Binder design notes: a three-helix minibinder for a DUF1934 domain-containing protein

The binding site on this target could not be met with one kind of chemistry. Its exposed strands and loops set oily side chains right beside acidic and polar ones, so a binder had to cover the oily surface without leaving charges poorly matched. The target was the DUF1934 domain-containing protein from Oscillospiraceae, and the binder was a 65-residue protein of three helices. Structures and outcomes alike were computed with a structure prediction model, not measured, and may not reflect real binding.

Target sequence: MEGNAQIRIASRSVFGGVEDVIRLEGTATVEKTDYGWHLQYEAVNCEDEKSAVRSDIKLETDTRRAIVVNQGEGYGLLLDPAAVTATQIKTPQGSLTLNVKAKEVAWDLAGRKDGSVTLEYMLLVGMQPLSALRISLFLKK
Starting binder sequence: MTIDASISEELRVFLRMADKNGSKVAEYLQNLISAAADEDDEEAAEQLEALLEFLEREIEEAREQ

In the starting design, binder helix 1 lay over target F15, V18 and D20, with its first turn near target E73, Y75 and I89. Helix 2 covered target F15, G16 and L130, and helix 3 reached target L96, V125 and the stretch from T91 to Q93. Each design below changed the current lead, which at first was this starting binder. A design predicted to be better became the new lead.

1. This design combined E9D, L11N, A36R and F54M. In the starting binder, the backbone of E9 hydrogen-bonded to target E73, L11 sat against target I89 and T91, A36 lay at the edge near target Q128, and F54 covered target T91, P92 and Q93. The annotation for the four changes together read: probably a much worse binder. The lead stayed as it was. The model found no placement it could trust, so there were no new contacts to read. L11N put a polar side chain against oily I89, which may have hurt, but no single change can be blamed.

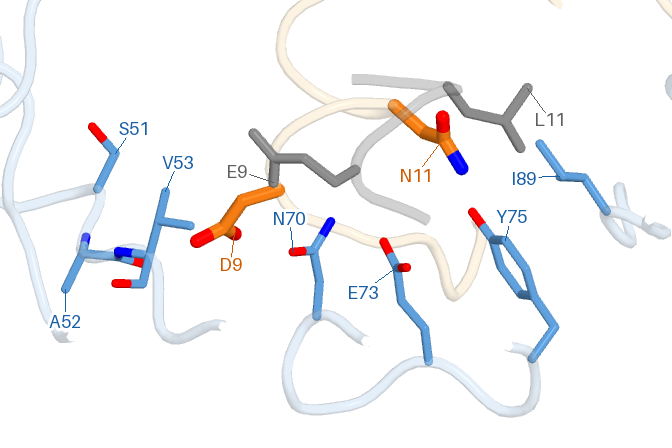
E9D and L11N, laid onto the earlier design's pose, with the old side chains in gray, the new ones in orange and target residues S51, A52, V53, N70, E73, Y75 and I89 in blue. Each close-up shows one of several predicted models, with close polar atoms joined by dashes; only those that persist from model to model count as bonds in the text.

2. The only change was E43K. E43, at the start of binder helix 3, had no steady contact with the target. Introduced into the binder, E43K gave a predicted affinity that was conserved, and it was not carried forward. K43 only grazed target T97. Nearby, Q47 moved its hydrogen bond from the backbone of target T97 to that of target S95, while A50 and E53 let go of target Q93. The swap of charge probably mattered little because E43 had no partner to lose.

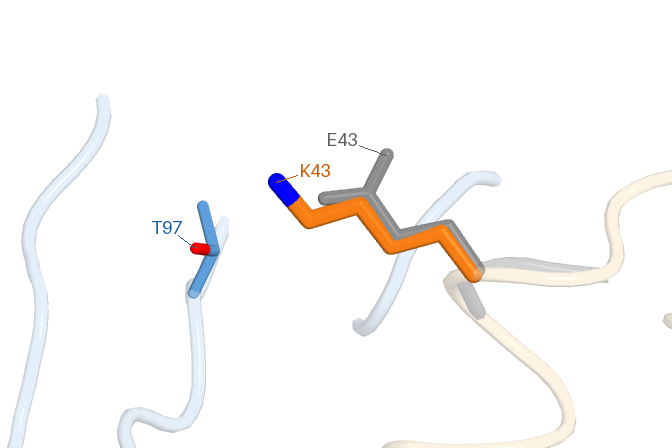
E43K, shown with target residue T97.

3. This design combined A36I, E39F and L51I. A36 lightly touched target Q128, E39 hydrogen-bonded to the same residue, and L51 packed against target L96 and L130. Scoring the three changes together suggested much poorer predicted binding to the target, so the lead was kept. Again the model gave no reliable placement. E39F removed a side chain that could hydrogen-bond to Q128, a possible cause that this design could not isolate.

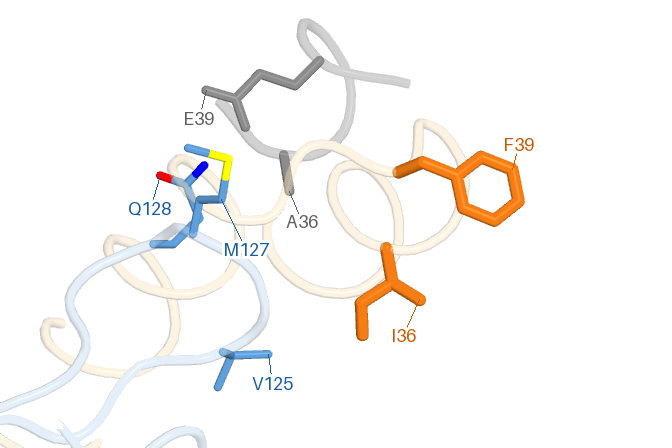
A36I and E39F, laid onto the earlier design's pose, with target residues V125, M127 and Q128.

4. This design combined S8N, N21L and Q47K. S8, in the loop before helix 1, rested on target E73 and Y75. N21, between helices 1 and 2, brushed target V18. Q47 covered target L96 and hydrogen-bonded to the backbone of target T97. Regarding the target, the triple variant was predicted to be a far worse binder than the current lead, which stayed in place. With no trustworthy placement, the contacts could not explain the result.

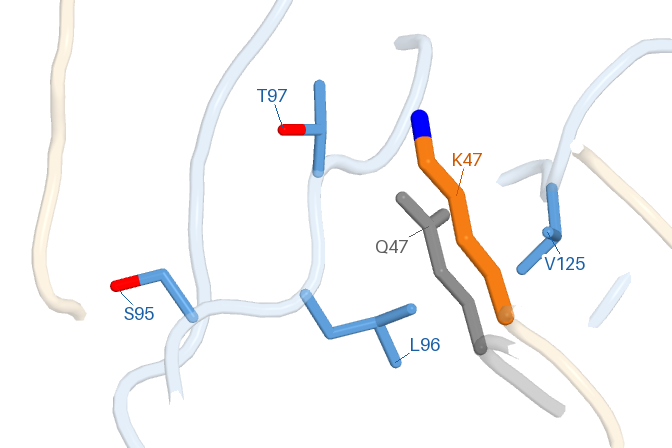
Q47K, shown with target residues S95, L96, T97 and V125.

5. The only change was S8P, at the loop position that rested on target E73 and Y75. The annotation read: S8P, probably a better binder. It became the new lead. P8 kept both contacts and added target I89. Elsewhere, F14 gained target S131 and L11 lost target T91. Proline is less polar than serine, which may suit the oily surface of Y75 and I89.

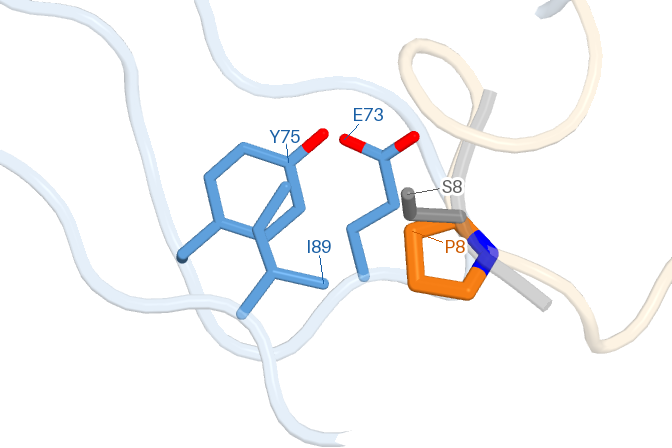
S8P, shown with target residues E73, Y75 and I89.

6. This design combined E9D, Y28D, L29I and A44R. In the current lead, E9 touched target N70 and its backbone hydrogen-bonded to target E73. Y28 lay on target G16 and hydrogen-bonded to the backbone of target P129, L29 met target F15, and A44 met target V125. Introduced into the binder, the four changes gave a predicted affinity that was severely compromised, and none was kept. No placement was reliable. Y28D traded a large aromatic side chain for a small charged one, a plausible but unproven cause.

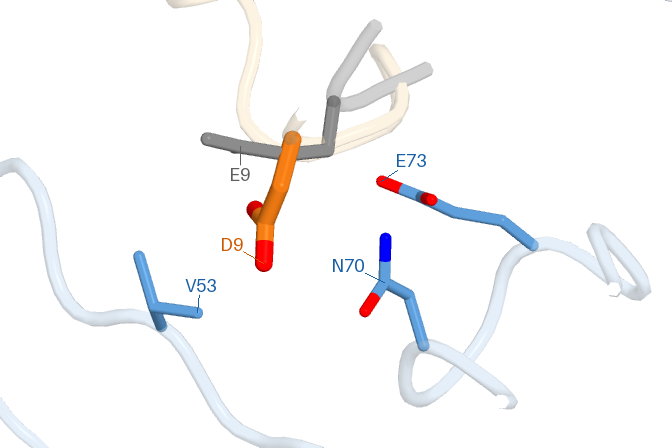
E9D, shown with target residues V53, N70 and E73.

7. This design combined E9K, M17Y, A35T and E53N. E9 had the contacts just described, M17 spread over target S13, V14, F15, V18, E19 and D20, A35 grazed target Q128, and E53 touched target Q93. Scoring the set suggested far poorer predicted binding to the target, so the lead stayed. K9 kept the backbone bond to E73 and gained a hydrogen bond to target Y121, but lost N70. Y17 held only F15 and V18, T35 packed against Q128, and N53 lost Q93. K20 also lost its salt bridge with target D20. The bulky ring at position 17 may have fitted poorly, though the changes came together.

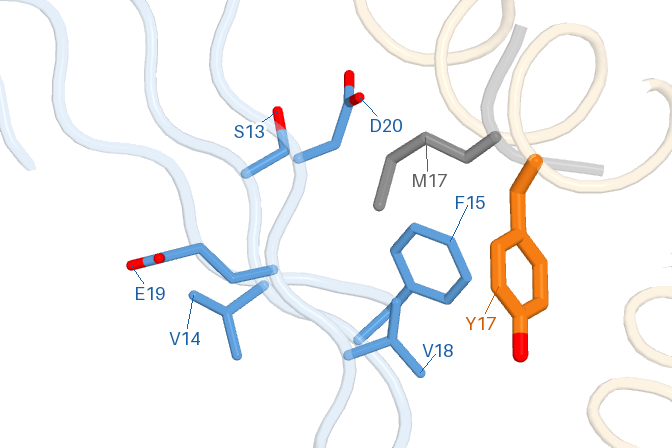
M17Y, shown with target residues S13, V14, F15, V18, E19 and D20.

8. This design combined L11I, V13A and N21Q. L11 packed against target I89, V13 grazed target S13, and N21 sat on target V18. Regarding the target, the variant was predicted to be a far worse binder than the current lead, which was kept. I11 only brushed target I89 and L96, A13 brushed S13 and D20, and Q21 kept V18. E10 also lost target Y75, and M17 lost V14. Weaker oily contact at I89 may have contributed.

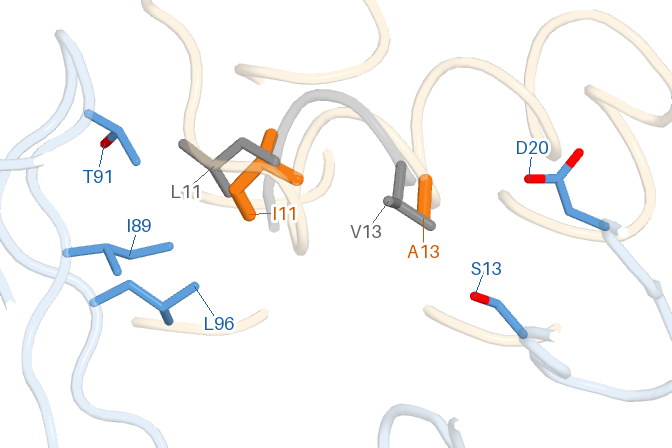
L11I and V13A, shown with target residues S13, D20, I89, T91 and L96.

9. This design combined E9R, F14H and M17A. E9 touched target N70 and bonded through its backbone to target E73, F14 covered target F15, L130 and S131, and M17 had its broad contact from S13 to D20. The annotation read: E9R, F14H and M17A, probably a much better binder. All three were carried into the new lead. R9 kept the backbone bond but lost N70. H14 kept its contacts and added a hydrogen bond to S131, while A17 kept only F15 and V18. Elsewhere, E10 gained target L98, V13 gained target L133, and K20 hydrogen-bonded to the backbone of target E19. Histidine is both aromatic and polar, which may suit the mixed surface there, but the gain cannot be divided among the changes.

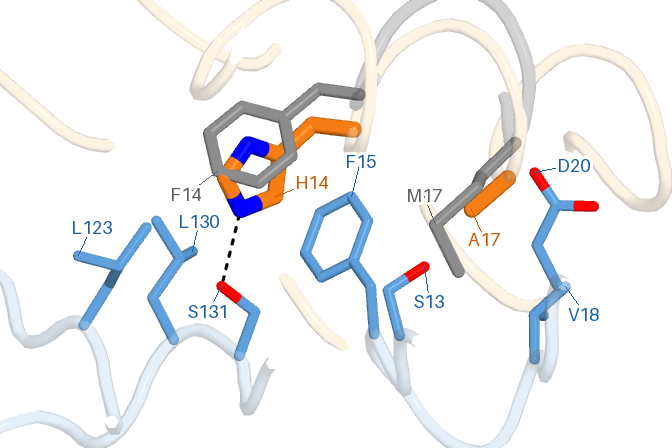
F14H and M17A, shown with target residues S13, F15, V18, D20, L123, L130 and S131.

10. This design combined T2N, Y28H, E53K and F54I. T2 grazed target D48, Y28 packed against target F15 and G16 and hydrogen-bonded to the backbone of target P129, E53 touched target Q93, and F54 covered target T91, P92 and Q93. Introduced into the binder, the set gave a predicted affinity that was compromised, and the lead stayed. H28 kept F15 and G16 but moved its hydrogen bond to the backbone of target L130. I54 kept only T91, and N2 and K53 had no steady contact. Losing the aromatic ring of F54 may have cost some cover.

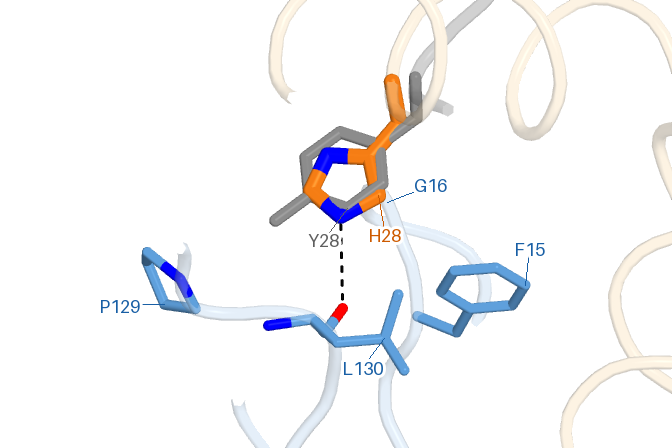
Y28H, shown with target residues F15, G16, P129 and L130.

11. This design combined S6G, V13P and L32A. S6 had no steady target contact, V13 packed against target L133, and L32 covered target Q128 and L130. Scoring the trio suggested far poorer predicted binding to the target, and the lead was kept. G6 still touched nothing, P13 only brushed target S13, and A32 kept Q128 but lost L130. E10 also lost target L98 and its hydrogen bond to target Y121. The smaller alanine may have left L130 less covered, but the three changes were not separated here.

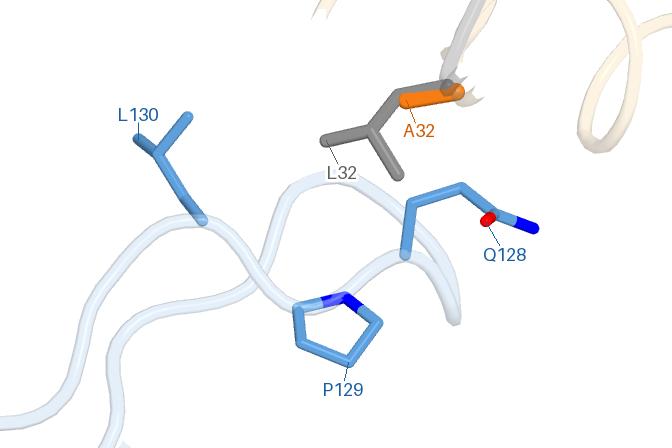
L32A, shown with target residues Q128, P129 and L130.

12. The only change was L32A, at the helix 2 position that covered target Q128 and L130. Regarding the target, the L32A variant was predicted to be a far worse binder than the current lead, which remained. A32 again kept only Q128. E10 lost target L98, V13 moved from target L133 to S13, and H14 lost its hydrogen bond to S131. With one change, the predicted loss belonged to L32A in this background, probably because less oily surface met L130.

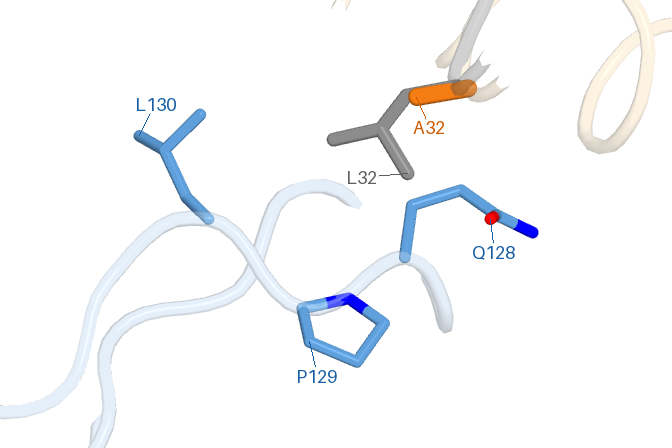
L32A as a single change, shown with target residues Q128, P129 and L130.

13. This design combined L32A, Q47D and A50L. L32 covered target Q128 and L130, Q47 met target L96 and hydrogen-bonded to the backbone of target T97, and A50 touched target Q93. The annotation read: L32A, Q47D and A50L, probably a much worse binder. The lead did not change. A32 lost L130, D47 kept both of Q47's interactions, and L50 added target G94 to Q93. E53 lost Q93 and L55 lost target F15. L32A may account for much of this, as it was predicted to be costly alone.

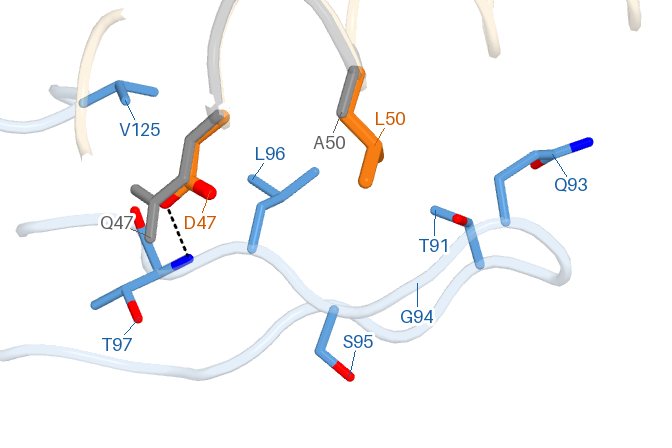
Q47D and A50L, shown with target residues T91, Q93, G94, S95, L96, T97 and V125.

14. This design combined E10K, R16T and L51I. E10 sat near the like charge of target E73, hydrogen-bonded to target Y75 and Y121, and packed against target Y75, L77, L98 and L123. R16 formed a salt bridge with target D20 and lay over I22, and L51 covered target L96 and L130. Introduced into the binder, the set gave a predicted affinity that was severely compromised, so the lead stayed. The binder shifted on the target. K10 met only target L133, T16 had no steady contact, and I51 kept L96 and L130. R9 lost its backbone bond to E73. Threonine carries no charge to pair with D20, one likely part of the loss.

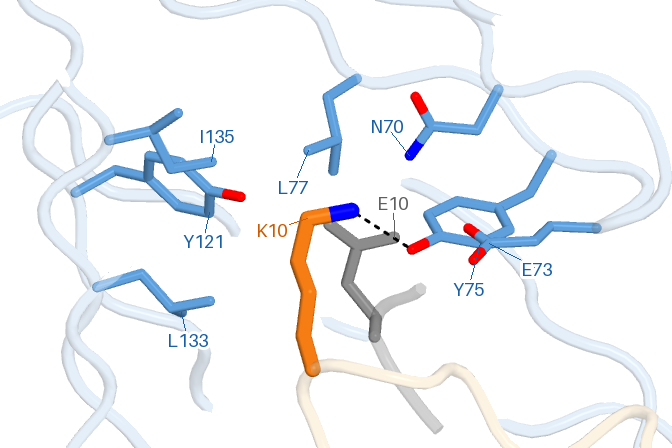
E10K, shown with target residues N70, E73, Y75, L77, Y121, L133 and I135.

15. This design combined T2Y, E10D and A17L. T2 grazed target D48, E10 had the contacts just described, and A17 rested on target F15 and V18. Scoring the set suggested poorer predicted binding to the target, and none was kept. Y2 still only grazed D48. D10 kept its hydrogen bonds to Y75 and Y121 and added a backbone one to Y75, but lost L77 and L98. L17 regained S13, E19 and D20, while K20 lost its bond to the backbone of E19. The shorter, still acidic D10 probably covered the oily residues less well.

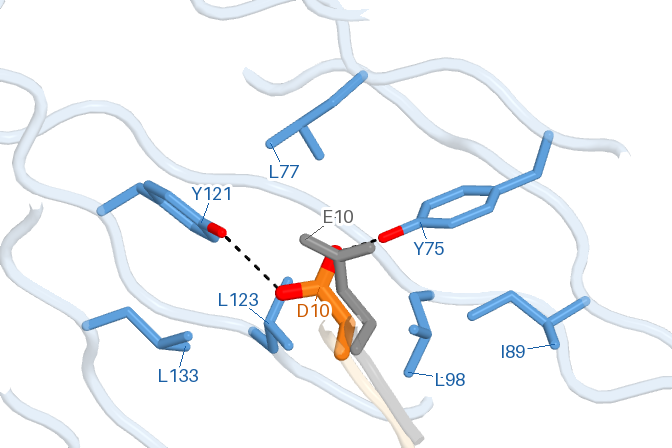
E10D, shown with target residues Y75, L77, I89, L98, Y121, L123 and L133.

16. This design combined H14Y, F54L and R57Q. H14 packed against target F15, L130 and S131 and hydrogen-bonded to S131, F54 covered target T91, P92 and Q93, and R57 grazed Q93. Regarding the target, the variant was predicted to be a far worse binder than the current lead, which was kept. Y14 held F15 and L130 but lost S131 entirely. L54 kept all three contacts, and Q57 gained a hydrogen bond to Q93. Losing the polar contact at S131 may have mattered, though the cause was not isolated.

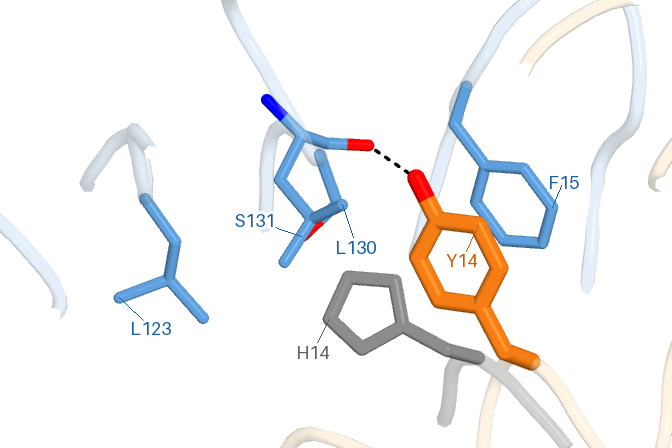
H14Y, shown with target residues F15, L123, L130 and S131.

17. This design combined E10V, V13P, L15V and L32A. E10 had its hydrogen bonds to target Y75 and Y121 and its oily neighbors, V13 packed against target L133, L15 had no steady target contact, and L32 covered target Q128 and L130. The annotation read: E10V, V13P, L15V and L32A, probably a better binder. All four entered the new lead. V10 packed against target Y75, L77, I89 and L98, with a backbone hydrogen bond to Y75. P13 grazed S13, D20 and L133, V15 still touched nothing, and A32 kept only Q128. R9 gained target V53 and N70. An uncharged, oily side chain at position 10 probably suited these neighbors and removed a like charge near E73. L32A had been predicted to be harmful alone, so the gain more likely came from the other changes or the combination.

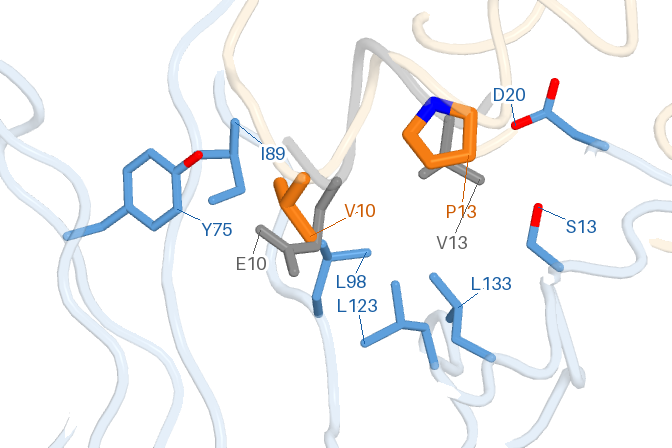
E10V and V13P, shown with target residues S13, D20, Y75, I89, L98, L123 and L133.

18. The only change was P8A, at the loop position that packed against target Y75 and I89. Introduced into the binder, P8A gave a predicted affinity that was severely compromised, and the lead kept P8. A8 had no steady contact and the binder shifted. R9 lost V53 and its backbone bonds to target E73 and Y75. Alanine is smaller than proline and probably offered too little surface here.

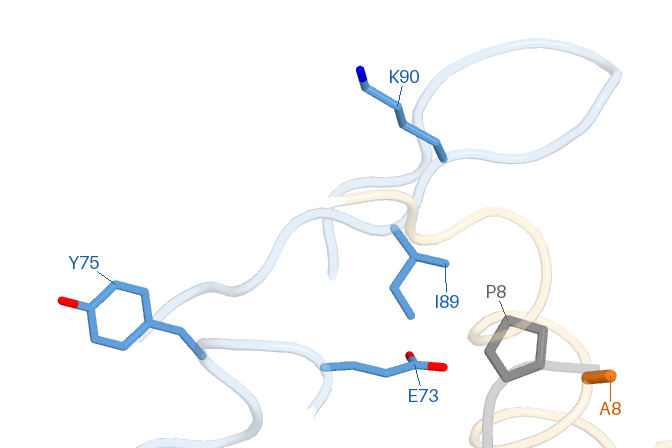
P8A, shown with target residues E73, Y75, I89 and K90.

The overall best was the lead from design 17, predicted to be far better than the starting binder. It carried S8P, E9R, E10V, V13P, F14H, L15V, M17A and L32A.

Final binder sequence: MTIDASIPRVLRPHVRAADKNGSKVAEYLQNAISAAADEDDEEAAEQLEALLEFLEREIEEAREQ

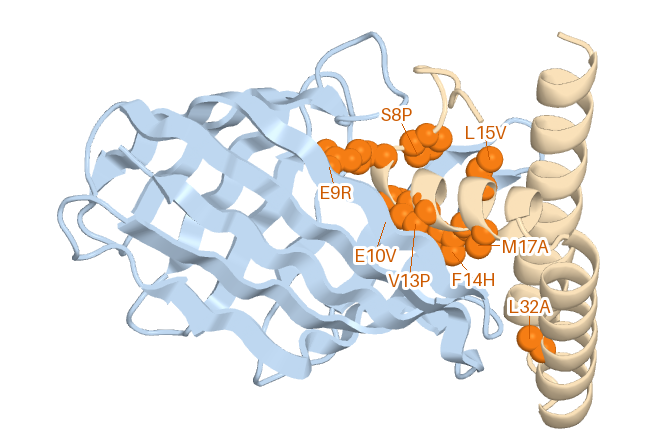
The whole final complex, with the target in pale blue, the binder in pale orange and the side chains that differ from the start as orange spheres.

What this target wants from a binder

The clearest lesson concerned binder position 8. The predictions favored proline against target Y75 and I89, since S8P alone helped and P8A alone cost a great deal. Beside it, they favored an oily, uncharged side chain at position 10 over acidic or basic ones, though every change there came with others. R9 and H14 appeared only in improved leads, but neither was tested alone. Histidine at 14 could both pack and hydrogen-bond near target S131. At position 17, the small alanine fared better than the larger side chains tried, again only in combinations.

Other contacts are best kept until tested singly: R16 with target D20, L11 against I89, Y28 near F15 and P129, and F54 over T91 to Q93. Every design that altered one of them was predicted to be worse, but always alongside other changes. Position 32 stayed unsettled. Leucine was favored in the earlier lead, yet the final design carried alanine, and restoring L32 there was not tried. Position 43 tolerated a change of charge.

Overall, the predictions favored oily cover near Y75 and I89, a basic residue facing D20 and a side chain that is both aromatic and polar near S131. They advised against acidic residues at position 10, bulk at position 17 and a shrunken side chain at position 8.